Student: What is the target?

Tutor: The protein component of ribonuclease P, the enzyme that trims precursor tRNAs, from Micrococcales. The site spans a helical face and neighbouring strands and loops.

Student: The target sequence is MLGRAHRVTHPDDFRAAVRKGRRATAEHAVIHRLRSPSADGPRFGVIVSKQVGSAVVRNRVRRRIQAVCAMAIADIPVPPTDLIVIRALPGAGEIDWDTLRAEIDGGVRRVVTA

The starting antibody Fv, numbered sequentially along each chain, is VH: QVQLQQPGTDLVKPGASVKLSCKASGYDITLQWMHWVKQRPGQGLEWIGNILSGYDLLNQNEKFKNKATLTVDKSSSTAYMHLSSLTSEDSAVYYCAISLTLLRYWGQGTTLTVSS VL: DIVMTQSQKFMSTSVGDRVSVTCKASQNIGNLLAWYQQKPGQSPKALIYSASKRASGVPDRFTGSGSGTDFTLTISDVQSEDLTEYFCEQRYATPYTFGGGTKLEIK

Predicted structure:
């Protein structure tokens, strides 16, 4: 589970990352990276639009992406100043866990190494 | 059922432009990635780019950045690829395709011939 | 760009045999690899996604394996309709890229 210290919580930070951040695209998600000099550790946020599915489906997708982000903290050297916002795309609720994980992990790696 | 329909052939002169079409049915064209792929005779497949128009997302192979322009018209449920400044190198079969995790539905391809 | 290499352009086999087609990525792509079959004059047909998962309607004799950089499509009990061309594709990062293809021919 992604701890509270590693979550994007402010709506302005979500908007800034999506609009101003560097991005990497996958088939079922967009990964945005924005540097925040005041950040005290990497933070991850998840956006799941209504087009992904029902409220139950969207909540499951959110939890899955948050789980990938928790693993990424251990496995990927995400800078402590980074805000990473992940936007789920249509189809994210239908693909299996391993495929979603591979897409998100690859997208995070790409956006932090550029 | 999901279907992608493409014209079978198109013949154009060098230096001209062409707009290749891909008509989608059975789903909302704005909510799945539309991919375009080139295949020259005796050569492999080249990914040109994709467009997810409902989200204003576009990715394009840098090799085709000044050659191909991808658009979608929702009202006609049709994706387009505009190819400019045609040369013999552009003679190929061009496919449109959509997928969730791989390119599962393919159009039948348009054979483009660029000849004087 | 990620280069996908299918080192054998042609492979000879016989009906009933087991044959393996290989594909190597120039960097780690996780399991984000697909396999396609293409018969002459037809569009590609999806066989395998996510390295090892069969697409709907694909016979059990097609199996995919591998992760990271080295991937294999195995056809057990080869049928005459399987004597055609196979491509891998990485779907890890745009631009998505294909291998050069491997044609299976009768021995």

How certain is what follows?

Tutor: All structures and binding effects, however plausible, are predicted rather than measured. Each variant is compared with the reference, the best design so far.

Student: VL S50, in CDR-L2, hydrogen-bonds to target T99. Is S50K an improvement?

Tutor: No, it's predicted to be a big step backward, and no reliable pose emerges. Lysine probably cannot fit where a small hydroxyl meets the helix.

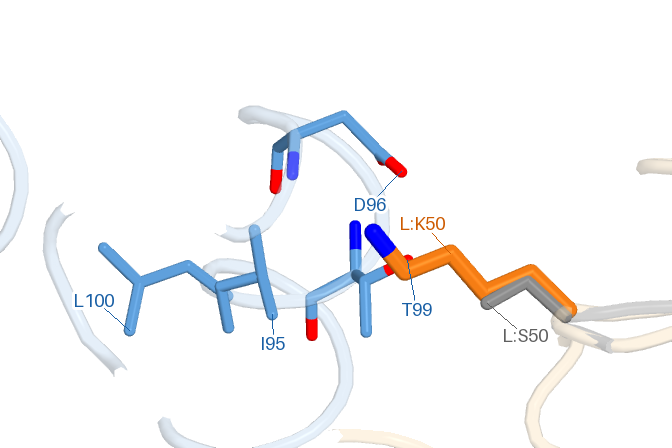
VL S50K overlaid on the reference pose near target D96 and T99, with the old side chain gray, the new orange and target residues blue. Here and below, any dashes link polar atoms that lie close in one sampled model; a bond that most other predictions lack is treated as absent in the text.

Student: VH H35, in CDR-H1, hydrogen-bonds to target E27. What's the verdict on H35K?

Tutor: Unfavorable: weaker predicted binding. Lysine holds no lasting target contact. Its charge complements glutamate, but reach and geometry seem to matter more here.

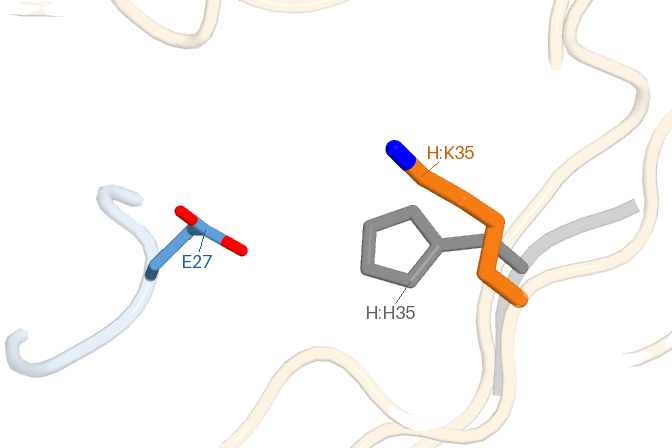
VH H35K beside target E27.

Student: VH N59, in CDR-H2, hydrogen-bonds to target T25. Does N59E improve recognition?

Tutor: No, predicted recognition worsens sharply, leaving the pose uncertain. Glutamate cannot donate a hydrogen bond as the amide can, and may bring unwelcome charge toward target E27.

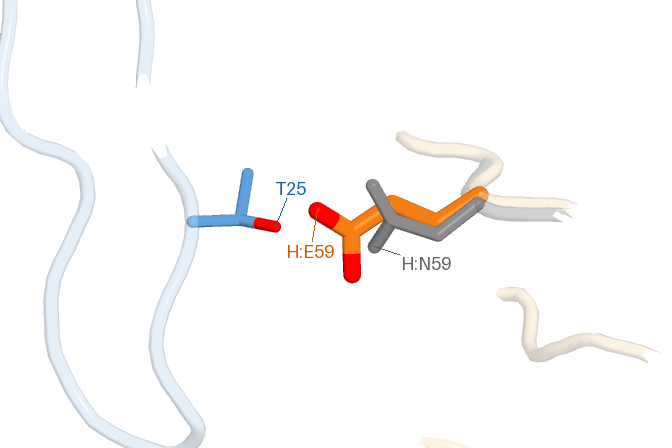
VH N59E overlaid on the reference pose near target T25.

Student: VH N50, also in CDR-H2, only grazes target E27. Is N50Y an improvement?

Tutor: No, it's a large predicted setback, with no dependable pose. A bulky ring may crowd the residues gathered around E27; light contact need not mean spare room.

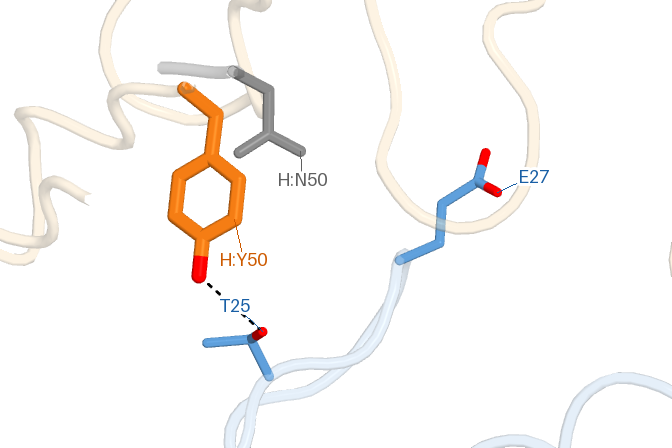
VH N50Y near target T25 and E27.

Student: VL L32, in CDR-L1, rests against target A102 and E103. What's the verdict on L32Y?

Tutor: Unfavorable: much weaker predicted binding, and no trustworthy placement. Tyrosine is probably too large for this spot against the helix.

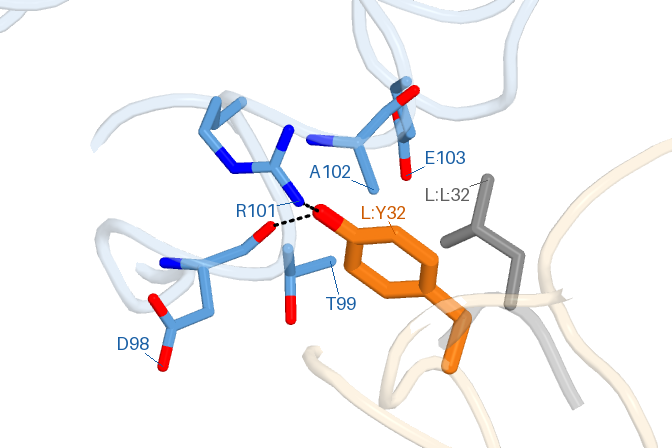
VL L32Y near target T99, A102 and E103.

Student: Does the smaller L32V, at that same VL contact, improve recognition?

Tutor: No, predicted recognition worsens. Valine only brushes target T99, A102 and E103, apparently too short to pack well. Elsewhere VH Y55 gains packing with target Q51 and VL N31 a hydrogen bond to T99, without making up the loss.

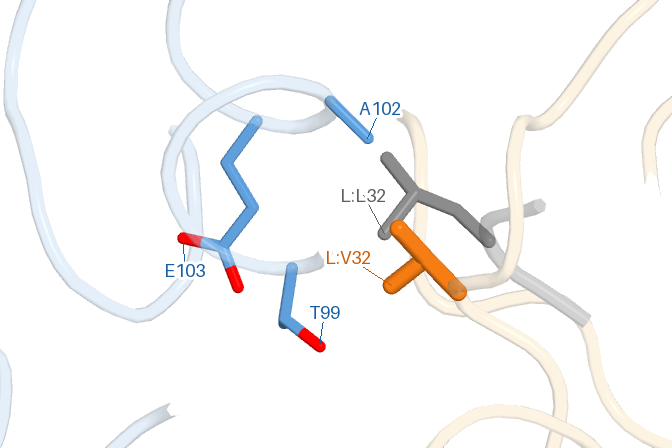
VL L32V beside target T99, A102 and E103.

Student: VH L57, in CDR-H2, packs against target L89. Is L57D an improvement?

Tutor: No, it's predicted to be far worse, and the pose is unresolved. Burying a carboxylate against leucine likely costs both hydrophobic contact and favorable hydration.

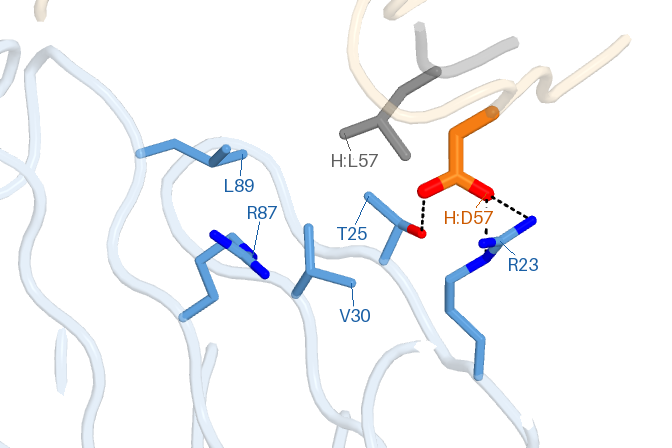
VH L57D near target V30, R87 and L89.

Student: Back to VL L32 and its packing with target A102 and E103. What's the verdict on L32M?

Tutor: Unfavorable: weaker predicted binding. Methionine keeps both contacts, while VL K53 loses packing with target D96 and the VH L58 backbone gains a hydrogen bond to target R23. These shifts don't clearly explain the result; leucine's branched shape may simply fit best.

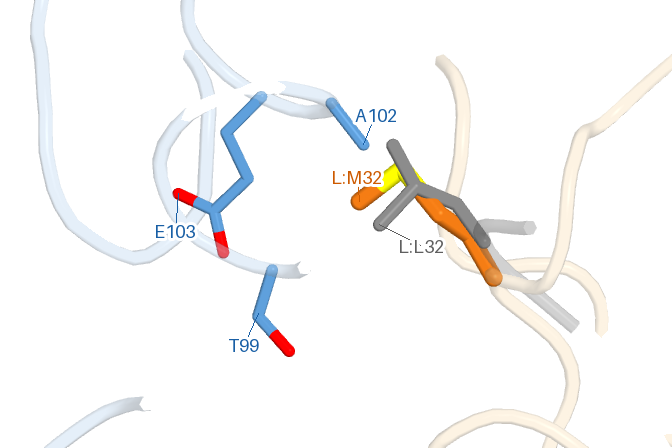
VL L32M beside target T99, A102 and E103.

Student: VH L31, in CDR-H1, lightly touches target Q51 and P90. Does L31I improve recognition?

Tutor: Yes, predicted recognition improves, and this variant becomes the reference. Isoleucine touches the same residues just as lightly, so the contacts don't explain the gain.

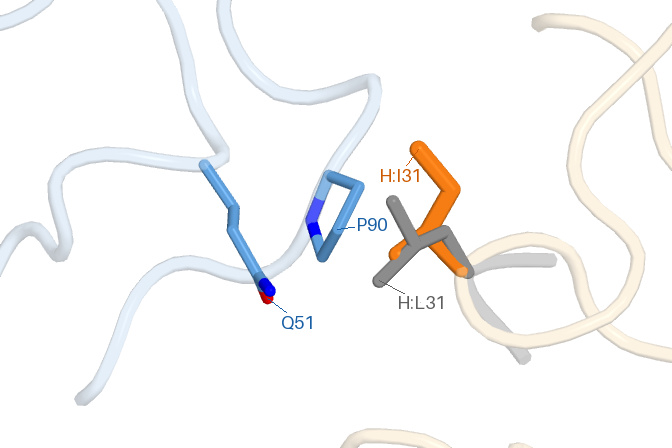
VH L31I near target Q51 and P90.

Student: VL G30, in CDR-L1, has no stable target contact. Is G30Y an improvement?

Tutor: Yes, a predicted improvement, and it joins VH L31I in the reference. Tyrosine lies against target A102, D105 and G106 and hydrogen-bonds to D105 and R109. Its ring likely covers unused helix surface left open by small residues, while its hydroxyl reaches the charged ones. VL Y92 also gains a hydrogen bond to the target G106 backbone, and VL R91 regains the salt bridge to target E27 seen at the start.

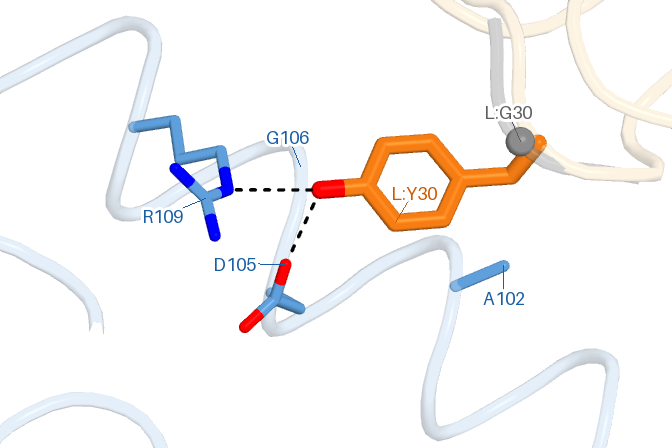
VL G30Y beside target A102, D105, G106 and R109.

Student: With VL Y30 now packing and hydrogen-bonding along that helix, what's the verdict on Y30E?

Tutor: Unfavorable: weaker predicted binding. Glutamate forms a salt bridge with target R101 and still meets A102, but sits near the like-charged D105. The VL R91 bridge disappears, as do VL Y92's bond to G106 and packing with target R110. One new charge pair apparently cannot replace the ring's fit.

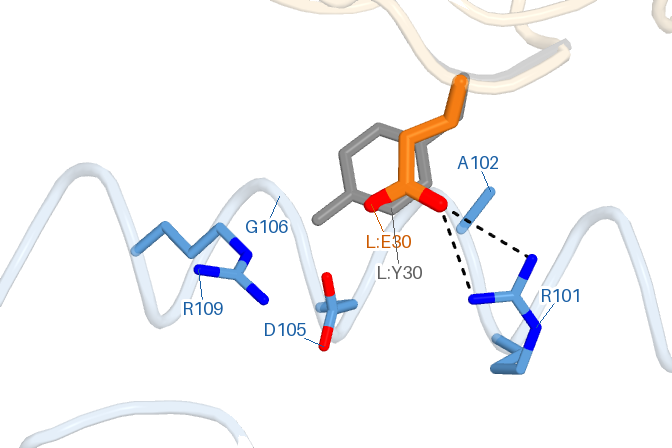
VL Y30E near target R101, A102, D105 and R109.

Student: VL L32 still packs against target A102 and E103. Does L32V improve recognition with VL Y30 present?

Tutor: No, predicted recognition worsens greatly. Valine only skims A102, and Y30 loses its packing with target D105 and G106 and its bond to R109. This suggests leucine also helps hold the tyrosine against the helix.

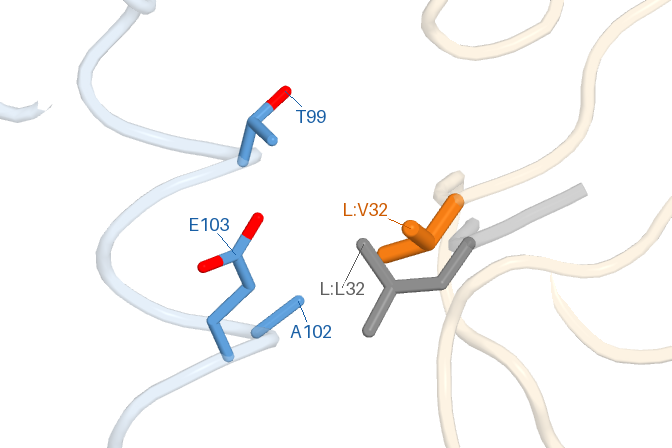
VL L32V in the Y30 background, near target T99, A102 and E103.

Student: VH L58, in CDR-H2, makes no persistent target contact. Is L58I an improvement?

Tutor: No, it's predicted to be on par, so the reference stays. Isoleucine doesn't engage the target either, which probably makes the swap harmless.

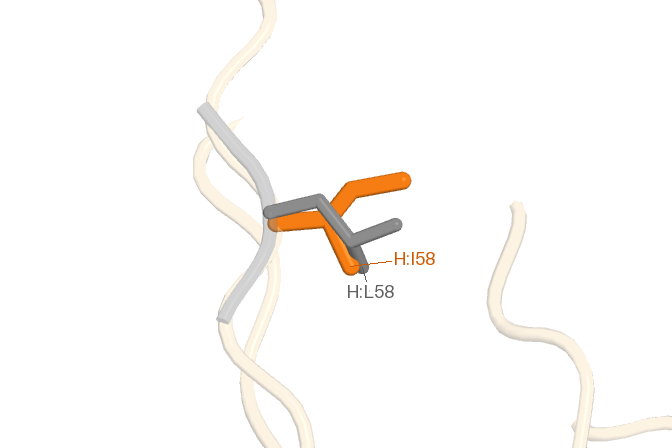
VH L58I, with no target residue close enough to draw.

Student: VH R104, in CDR-H3, forms a salt bridge with target E27. What's the verdict on R104K?

Tutor: Indifferent: no real change in predicted binding, and arginine stays. Lysine doesn't maintain the bridge, so that link seems dispensable, perhaps because VL R91 also pairs with E27.

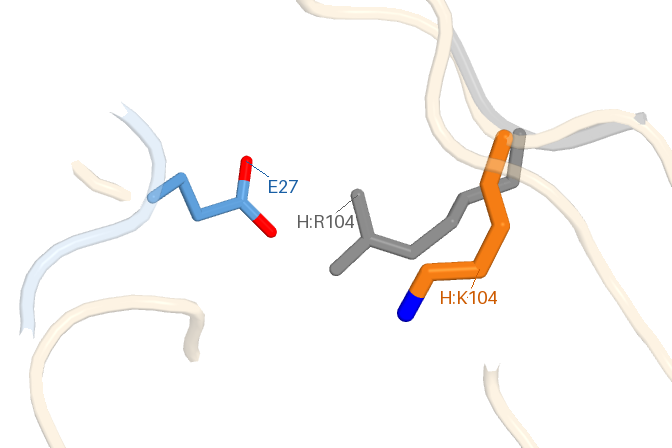
VH R104K near target E27.

Student: VL Y92, in CDR-L3, packs against target G106 and R110. It hydrogen-bonds to the G106 backbone and, through its own backbone, to R110. Does Y92P improve recognition?

Tutor: No, predicted recognition worsens markedly. Of those contacts, only the backbone bond to R110 survives. VL Y30 also loses its bond to target R109, and VL K53 its packing with target D96. Proline lacks the aromatic ring and hydroxyl, and may distort the loop.

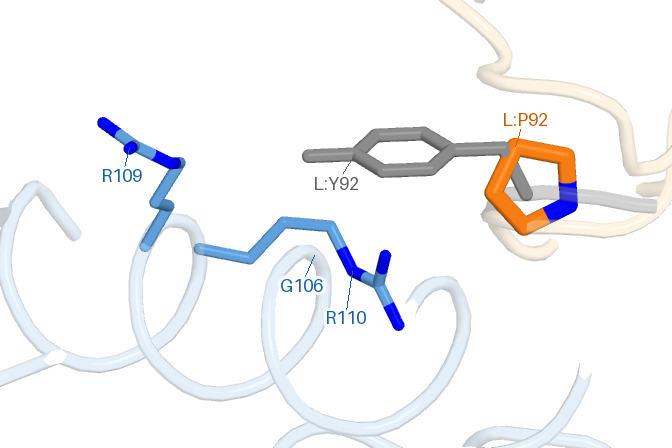
VL Y92P near target G106, R109 and R110.

Student: Which design is best overall?

Tutor: The one carrying VH L31I and VL G30Y, predicted to bind far better than the start, with a confidently modelled interface: VH: QVQLQQPGTDLVKPGASVKLSCKASGYDITIQWMHWVKQRPGQGLEWIGNILSGYDLLNQNEKFKNKATLTVDKSSSTAYMHLSSLTSEDSAVYYCAISLTLLRYWGQGTTLTVSS VL: DIVMTQSQKFMSTSVGDRVSVTCKASQNIYNLLAWYQQKPGQSPKALIYSASKRASGVPDRFTGSGSGTDFTLTISDVQSEDLTEYFCEQRYATPYTFGGGTKLEIK

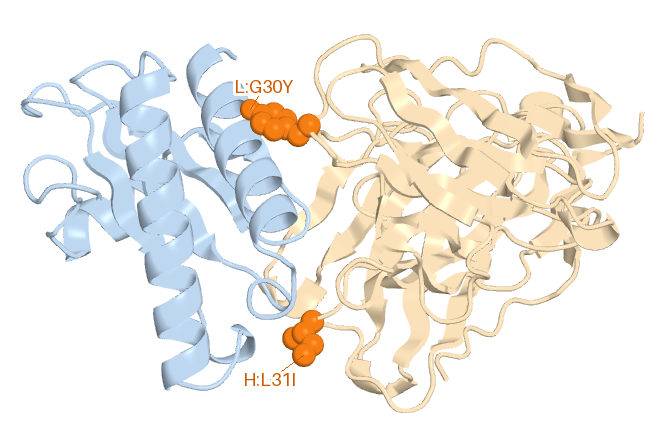
The final complex, target pale blue and binder pale orange, with side chains that differ from the start as orange spheres.

Student: What does this target want from a binder?

Tutor: Along the target helix, the predictions favor tyrosines at VL 30 and 92, covering G106 and bonding to nearby polar groups. They favor leucine at VL 32 against A102 and E103, and small, polar VL S50 at T99. VL K53 pairs with target D96.

Around target L89, they favor hydrophobic and aromatic packing from VH W33, L52, Y55 and L57, though only L57 is tested by mutation. Isoleucine is preferred at VH 31, for unclear reasons. Near target T25 and E27, they favor keeping VH H35, N50 and N59, although H35's hydrogen bond is not evident in the final model. VL R91 supplies a countercharge to E27, while VH 58 and 104 tolerate conservative swaps.

They argue against acids at VH 57, VH 59 and VL 30, lysine at VH 35 or VL 50, tyrosine at VH 50, proline at VL 92, and reshaping VL L32. Added bulk looks useful where open target surface lies within reach, and costly where the fit is already close.